The target was a bacterial protein annotated as a putative zinc ribbon domain-containing protein. Its modelled site combined a largely helical face, which offered hydrophobic patches and polar side chains, with a neighbouring region of cysteines, loops and charged residues.

Target sequence: MHNNTCLACGMPLNDKSDFGMKNEQGSFCKHCITPDQKVKSCEEIFNGGVQFFMTAIPGTEKNFAERIVRKNMNNLPYWKKNKSLCLKGAIATDKEFQEILSKLG

The starting antibody Fv: VH: QVQLVQSGAEVKKPGSSVKVSCKASGYTFTSYPMEWVRQAPGQGLEWMGIIYLKRGLPDYNQRFKGRVTITADESTSTAYMELSSLRSEDTAVYYCARASGLFGIYIDLWGQGTLVTVSS VL: DIVMTQTPLSLSVTPGQPASISCRSSQSLDENGVSNFFHWYLQKPGQSPQLLIYEVSSRASGVPDRFSGSGSGTDFTLKISRVEAEDVGVYYCMQNLERPVTFGQGTKLEIK

A model of the two together, with the target as the first chain:
């Protein structure tokens, strides 16, 4: 089923075990949800995203990963509705974002 | 069921190499990074490295100074760890371990471990 | 490398009594005011390690609510409100803020 991405981090939800919560707005992955079924803080999700890009593409500079994550999260429905100071700052260009996505496959 | 199954115990001589396999089942293999951790008898846990499976991009603990090679075969859902130039202090149980989600923040699944004994 | 120091290294507890394990990192594990990169594992006798608490305070699936984690910066604590026989084993803290990933030296929990 090719139907869902996490509203808070943009992770594809390919397996049943990837889901953490669903509400009237859509779905969230298990890593964006606290044990009591609330969306994690912007900072927690941001930190996880930065770690992900640096892990998946070794040698990725932290500042660049941060700009990629800001671009990703600022475009996600949850953060458009729940704006956060955590996402203020430099963002990656469209070209940079597409390049990184292509390296992830 | 979600599981990681490792190859069996091995006895090796100093100076040789060992390659441990780790077969994943019950989940989408390439969606989760694979880590390797070892544990010497009666000792704690030591991280060896990680591989991001979609691109085969490993990263290693530098204390092994190029002796470790981590690879994966997507077609068989199997990860491998090879340790060369073995010494007696490499005697340990070697674990493969799945990092949780795409974030790779923590390990949520461990293999059963593979005992590698290095003795002359 | 970030050094993770656990105290105590060994503890013997009467069933039904509480237990507390501390872990101190050689540098702050906070990023942007939060700690995502600190976790606890339990290795029961003869078994592989298993995830217990992730991201400081989140219990892994199937972990009883008598386990709780807390902390920030350099100081983290695992608490067990009522120790049971099945809790015996070695508890390890772990950080993955920076590579190499490092573990504490372990705390062995025994029943007296």
């Amino acid at each position: 089923m090719h139907n869902n991405t996490c509203l808070a981090c943009g992770m594809p939800l390919n397996d049943k075990s990837d889901f953490g919560m669903k509400n009237e707005q859509g779905s969230f992955c298990k890593h964006c949800i606290t044990p009591d079924q609330k969306v994690k803080s912007c900072e927690e999700i941001f930190n996880g995203g930065v770690q992900f890009f640096m892990t998946a593409i070794p040698g990725t500079e932290k500042n660049f990963a941060e700009r990629i994550v800001r671009k990703n999260m600022n475009n996600l429905p949850y953060w458009k509705k729940n704006k956060s100071l955590c996402l203020k700052g430099a963002i990656a260009t469209d070209k940079e974002f597409q390049e990184i996505l292509s390296k992830l496959g | 069921q979600v599981q990681l199954v490792q190859s069996g115990a091995e006895v090796k001589k100093p100076g040789s190499s060992v390659k441990v396999s780790c077969k994943a089942s019950g989940y989408t293999f390439t969606s989760y990074p694979m880590e390797w951790v070892r544990q010497a008898p009666g000792q704690g846990l030591e991280w060896m490295g990680i591989i991001y499976l979609k691109r085969g991009l490993p990263d290693y603990n530098q204390r092994f100074k190029g002796r470790v090679t981590i690879t994966a075969d997507e077609s068989t859902s199997t990860a491998y760890m090879e340790l060369s130039s073995l010494r007696s202090e490499d005697t340990a149980v070697y674990y493969c371990a799945r990092a949780s989600g795409l974030f790779g923040i923590y390990i949520d699944l461990w293999g059963q471990g593979t005992l590698v004994t290095v003795s002359s | 490398d970030i050094v993770m120091t656990q105290t105590p290294l060994s503890l013997s507890v009467t069933p039904g009594q509480p237990a507390s394990i501390s872990c101190r990192s050689s540098q702050s594990l906070d990023e942007n005011g939060v700690s995502n990169f600190f976790h606890w594992y339990l290795q029961k006798p003869g078994q592989s390690p298993q995830l217990l608490i992730y991201e400081v305070s989140s219990r892994a699936s199937g972990v009883p609510d008598r386990f709780s984690g807390s902390g920030s910066g350099t100081d983290f604590t695992l608490k067990i409100s009522r120790v049971e026989a099945e809790d015996v084993g070695v508890y390890y803290c772990m950080q993955n803020l920076e590579r190499p990933v490092t573990f504490g030296q372990g705390t062995k929990l025994e029943i007296k």

All structures and outcomes here came from computation, and none was measured at the bench. Numbering is sequential along each chain, and antibody residues carry VH or VL, while unprefixed residues belong to the target. Each step was compared with the working design, the best one up to that point.

Following VL R99S, in CDR-L3, the target was predicted to be bound far worse than by the starting design. The arginine had lain against T55 and hydrogen-bonded to it. Serine was probably too short to do the same, but the variant could not be placed reliably on the target, so its contacts remained unknown. The arginine stayed.

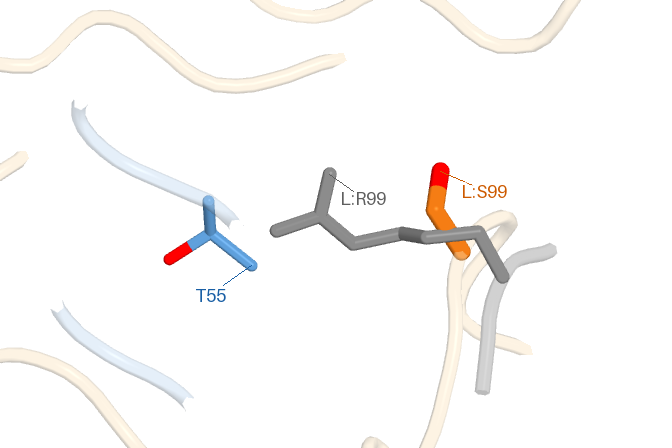
VL R99S beside T55, with the old side chain gray, the new one orange and the target blue. These views use one predicted model apiece and draw its polar contacts as dashes; the text goes by what most predictions agree on, which may be fewer bonds.

The VH P33F substitution, in CDR-H1, greatly boosted predicted affinity. Proline had made no consistent contact, whereas phenylalanine rested on F52, T55 and A56, apparently covering an unused hydrophobic patch. Around it, VH D59 met P58, and VH I105 gained contact with T55 and a backbone hydrogen bond to Q51, although VL R99 lost its bond to T55. VH F33 entered the working design.

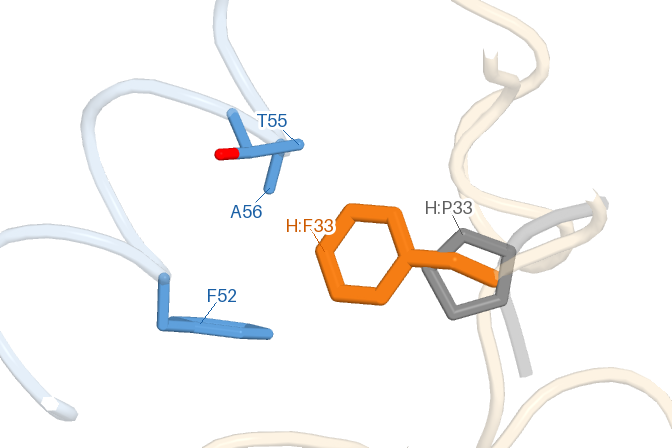
VH P33F with target residues F52, T55 and A56.

For the VL V34G variant, the computed affinity declined. This CDR-L1 valine had leaned on E43 and E44, while glycine only grazed E44 and N47. Removing the side chain altogether may have both cost surface contact and loosened the loop, and the valine was retained.

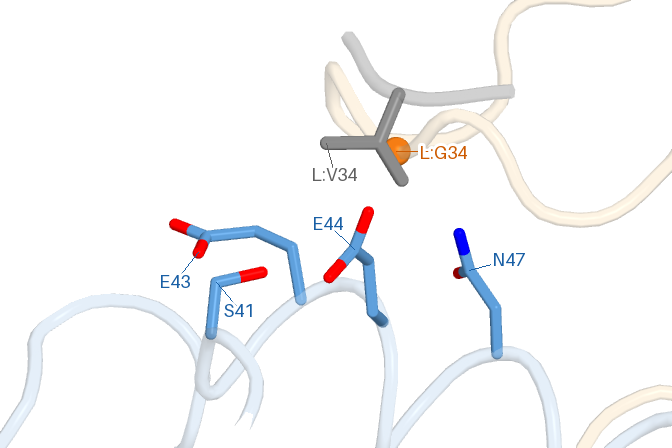
VL V34G near S41, E43, E44 and N47.

What VH T28K did, basically, was leave predicted binding as it was. Threonine had touched N14 and hydrogen-bonded to D15 through both backbone and side chain, and lysine hardly reached either residue. No salt bridge to D15 appeared, and the contacts did not explain why the losses cost so little. The substitution was not kept.

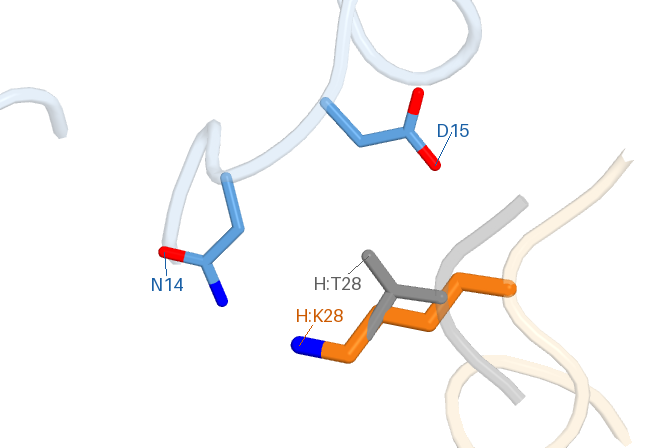
VH T28K next to N14 and D15.

Upon the VH L102M substitution, in CDR-H3, the complex was expected to form about as readily. Methionine sat against M11 and F52 just as leucine had, reasonably enough for a hydrophobic residue of similar size. Elsewhere, VL R99 traded a hydrogen bond to the M54 backbone for one to T55, and VH I105 lost its bond to Q51. Leucine remained.

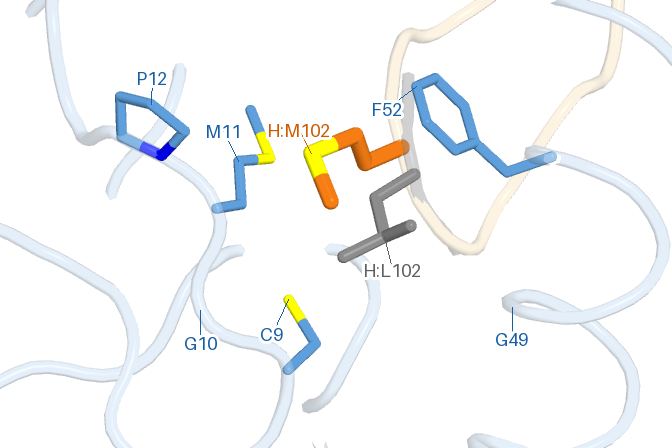
VH L102M among C9, M11, P12 and F52.

With VH T28K and VL E31M applied together, modelled binding was maintained. The lysine again gave up the threonine's bonds to D15. In CDR-L1, methionine preserved the backbone bond and packing with N47 and lay against V50 and K62. It removed a salt bridge to K62 but also a close approach to the like-charged E66, so gains and losses may have cancelled. Neither substitution was carried forward.

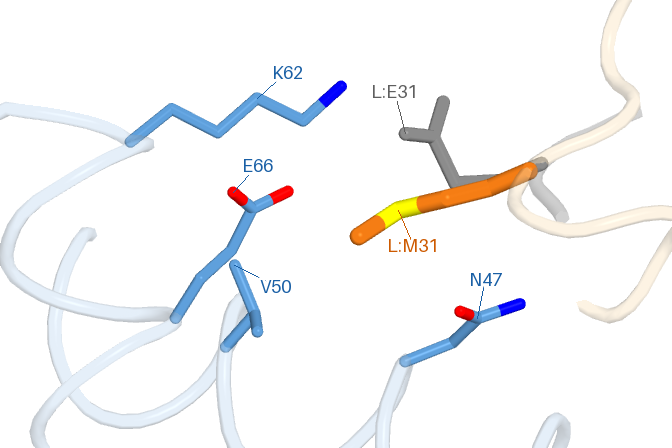
VL E31M with N47, V50, K62 and E66.

Following VH R55T, in CDR-H2, the target was predicted to be bound better. Arginine had contacted K103 and L104 and hydrogen-bonded to the K103 backbone, whereas threonine touched only L104. Contacts alone did not account for the gain, though a short neutral residue may have been easier to accommodate beside a lysine than a long, flexible cation. VH T55 joined VH F33 in the working design.

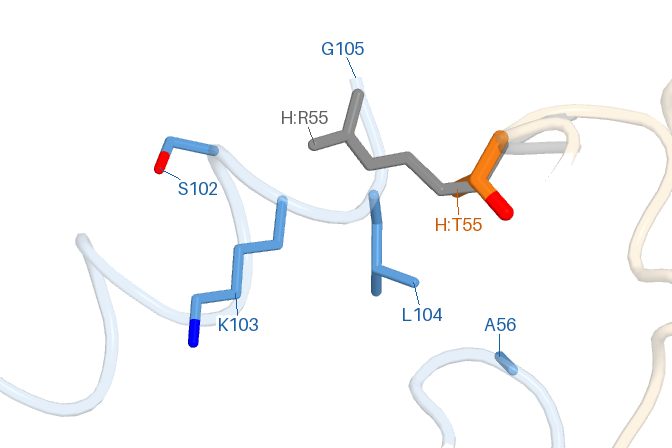
VH R55T beside target residues S102 to G105.

The VH F103N substitution compromised predicted affinity. This CDR-H3 ring had lain across C9, M11, G48, G49 and F52, where the glycines left room for a large side chain to approach the helix. Asparagine contacted just C9 and H31, and VH T28 lost its backbone bond to D15. A small polar amide was presumably a poor cover for this nonpolar surface, and phenylalanine stayed.

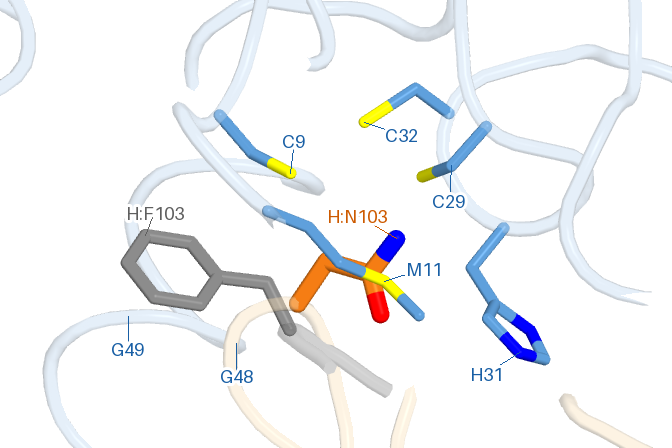
VH F103N among C9, M11, H31, G48 and G49.

For the VL A60E variant, the computed affinity held steady. Neither alanine nor glutamate made a lasting contact from this CDR-L2 position, although nearby VL S58 came to rest on P35. The added charge had no target partner in this model, and the working design was unchanged.

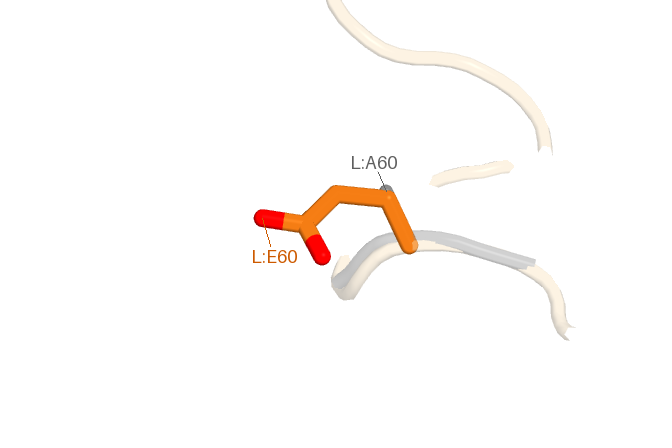
VL A60E, with no target residue close enough to draw.

VL D30L, in CDR-L1, essentially left predicted binding where it was. Neither the aspartate nor the leucine engaged the target, which probably explained why so large a change in chemistry mattered so little. It was set aside.

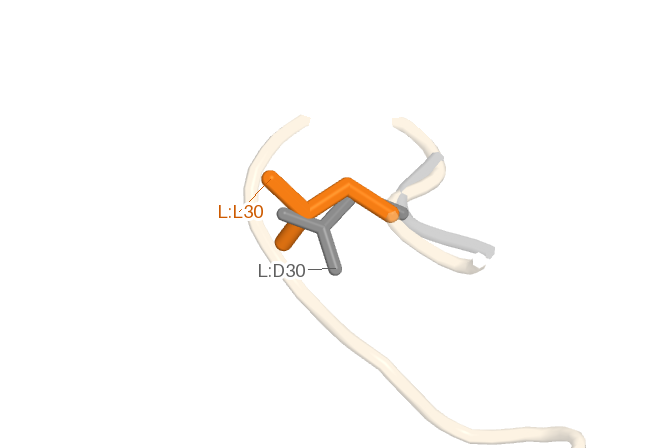
VL D30L, with no target residue in drawing range.

Upon the VL S58D substitution, the modelled complex formed about as readily. Serine had only brushed P35, and aspartate made fuller contact with it, while VH Y52 lost its contact with L104. A proline ring had little to offer a carboxylate, so the closer fit was probably worth little. Serine was retained.

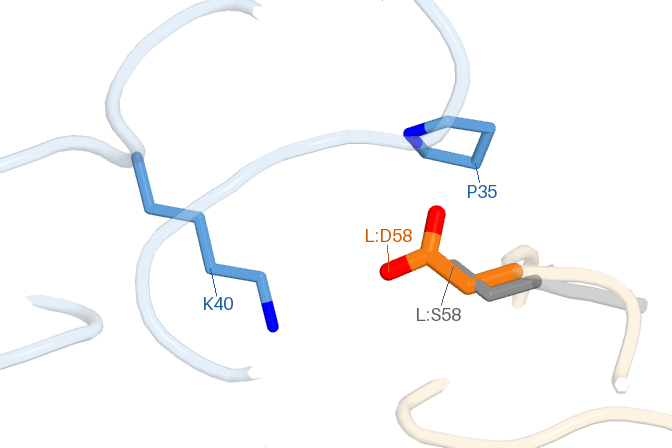
VL S58D near P35 and K40.

With VH L102K applied, predicted binding was sharply reduced. In the current working design, leucine nestled among M11, D18, C29 and H31, but the lysine variant gave no trustworthy binding geometry. Since methionine had been tolerated, the likely trouble was burying a positive charge in a close-packed spot, even with D18 nearby. The substitution was rejected.

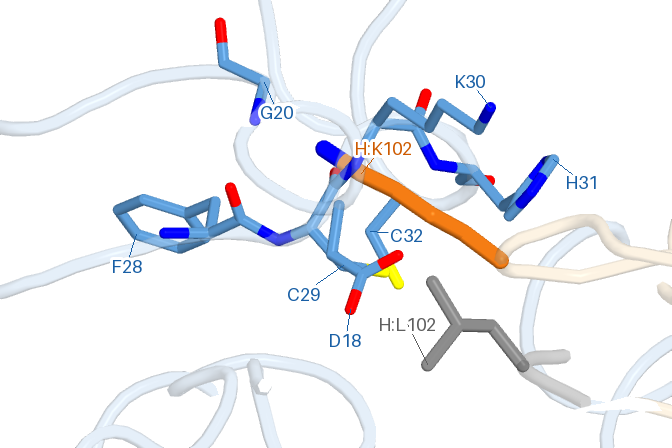
VH L102K laid onto the earlier design's pose, near D18, C29, K30 and H31.

Following VH S31L, the target was expected to be bound less well. The serine's hydrogen bond to N14 gave way to leucine packing against P12. Farther off, VH Y106 lost its hold on H31 and VH R98 came close to the like-charged K30, while VL S58 gained contact with P35. The bulkier residue may have shifted the fit as well as removing a polar bond, and it was not kept.

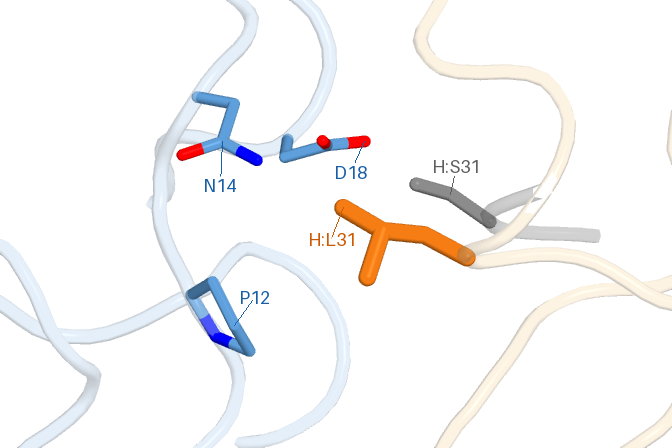
VH S31L with P12, N14 and D18.

The paired VH Y52R and VL V34S substitutions spared predicted affinity. Tyrosine had touched F52, A56 and L104; arginine kept A56 and hydrogen-bonded to the L104 backbone. Meanwhile VH K54 bonded to the G105 backbone and VH I105 reached F52. Serine exchanged the valine's packing on E43 and E44 for glancing contacts in the same area. Either serine was gentler than glycine had been or the VH gains offset a loss, and this step could not distinguish the two. Neither was adopted.

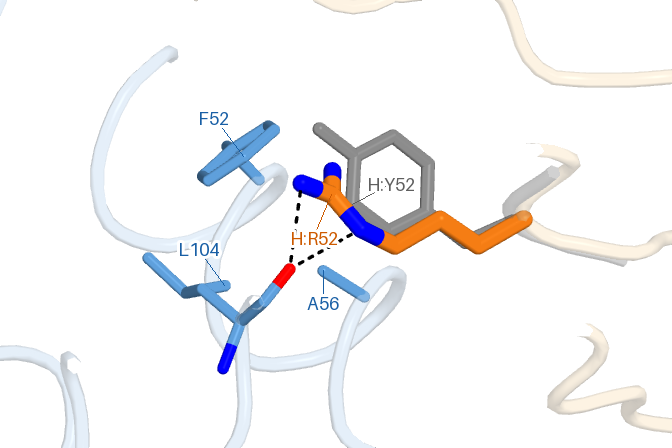
VH Y52R with F52, A56 and L104.

For the VL E55D variant, the modelled affinity was about the same. The shorter acid preserved the salt bridge to K40 and added a hydrogen bond to H31. Side-chain length therefore seemed to matter little here with the charge intact, and glutamate remained.

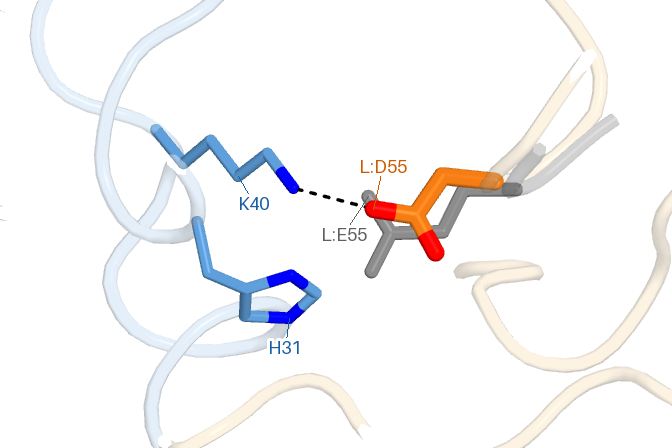
VL E55D beside H31 and K40.

What VL N36H did was leave computed binding much as before. Asparagine had packed against E44 and hydrogen-bonded to its backbone and to N47. Histidine touched both residues but bonded only to N47, and VL V34 slipped off E43. The ring's added packing may have made up the difference, but the working design kept asparagine.

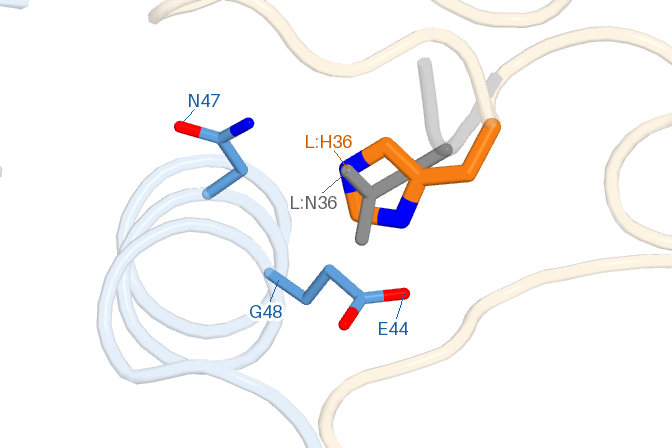
VL N36H with E44, N47 and G48.

Upon combining VH Y106V with VL A60E, the complex was predicted to form more readily. Valine kept the tyrosine's packing on H31 without its hydrogen bond, and this time the glutamate formed a salt bridge with K30. VH Y32 gained hydrogen bonds to D15 and S17, while VH L102 lost contact with M11 and VL R99 its bond to the M54 backbone. Since VL A60E alone had been neutral in the same background, the valine appeared necessary, perhaps because its smaller size let the surfaces settle differently. Whether it would have sufficed alone was not tested. Both entered the working design.

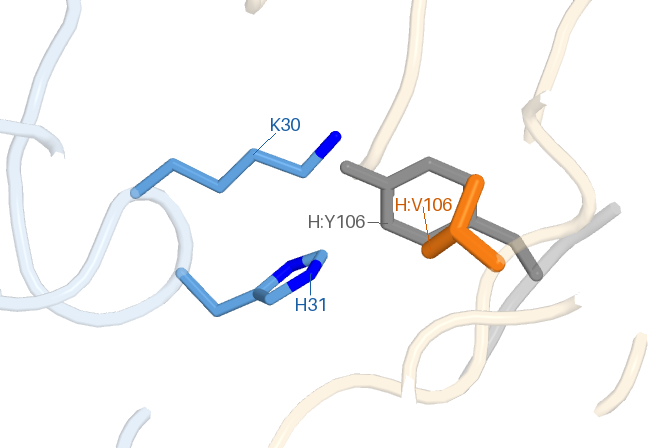
VH Y106V next to K30 and H31.

With VH F103L and VL Y54R applied, predicted binding was reduced. Leucine retained most of the phenylalanine's contacts and added a backbone bond to H31, but no longer reached F53. In the VL framework, arginine gave up the tyrosine's packing on H31 and put a positive charge near K30. Among other shifts, VH L102 regained M11, VH Y32 lost its bond to S17, and VL E31 approached the like-charged E66. Repulsion and poorer hydrophobic filling were both plausible causes, but neither substitution was tested alone, and both were dropped.

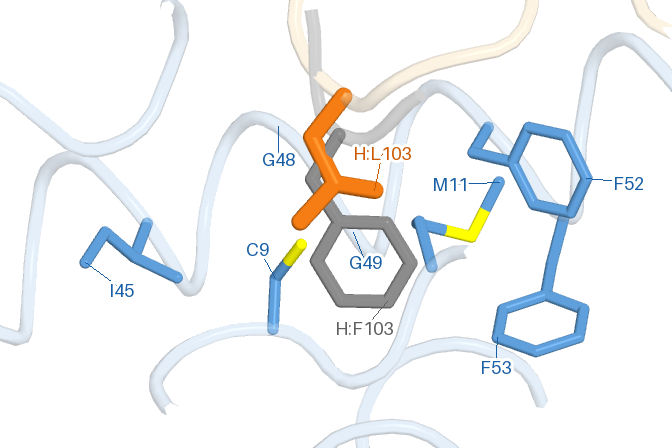
VH F103L among C9, M11, G48, G49, F52 and F53.

The best design overall carried VH P33F, VH R55T, VH Y106V and VL A60E. Its interface was confidently modelled, and it was predicted to bind far better than the start.

Its sequence: VH: QVQLVQSGAEVKKPGSSVKVSCKASGYTFTSYFMEWVRQAPGQGLEWMGIIYLKTGLPDYNQRFKGRVTITADESTSTAYMELSSLRSEDTAVYYCARASGLFGIVIDLWGQGTLVTVSS VL: DIVMTQTPLSLSVTPGQPASISCRSSQSLDENGVSNFFHWYLQKPGQSPQLLIYEVSSRESGVPDRFSGSGSGTDFTLKISRVEAEDVGVYYCMQNLERPVTFGQGTKLEIK

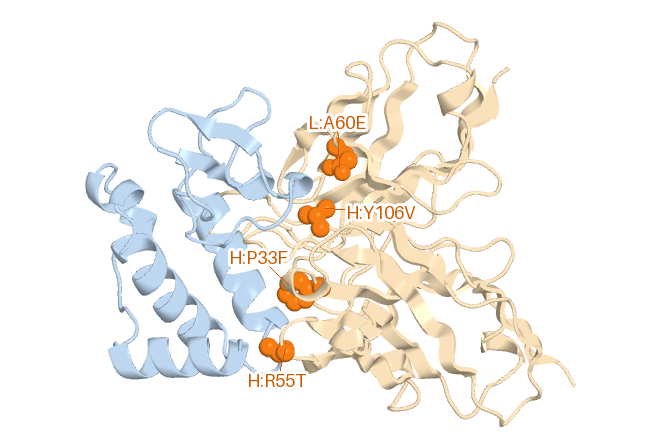
The whole final complex, with the target pale blue, the binder pale orange and the side chains that differ from the start as orange spheres.

Taken together, the predictions favored a hydrophobic centre: an aromatic ring at VH 33 over F52, T55 and A56, phenylalanine at VH 103 over G48 and G49, and leucine or methionine at VH 102. Around it, they preferred arginine at VL 99, although its contacts varied between models, a small hydrogen-bonding residue at VH 31 facing N14, and compact threonine at VH 55 beside L104. Valine at VH 106 was favored in company with glutamate at VL 60. Acidic side chains suited the target's lysines, with VH D108 and VL E60 at K30 and either acid at VL 55 facing K40, while asparagine or histidine at VL 36 could serve N47.

The changes to avoid, by these predictions, were lysine at VH 102, a small polar residue at VH 103, serine at VL 99, hydrophobic bulk at VH 31 and glycine at VL 34. Less certainly, added positive charge near K30 was also unwelcome. VH 28, VL 30, VL 31 and VL 58 tolerated the substitutions tried, but offered no predicted gain.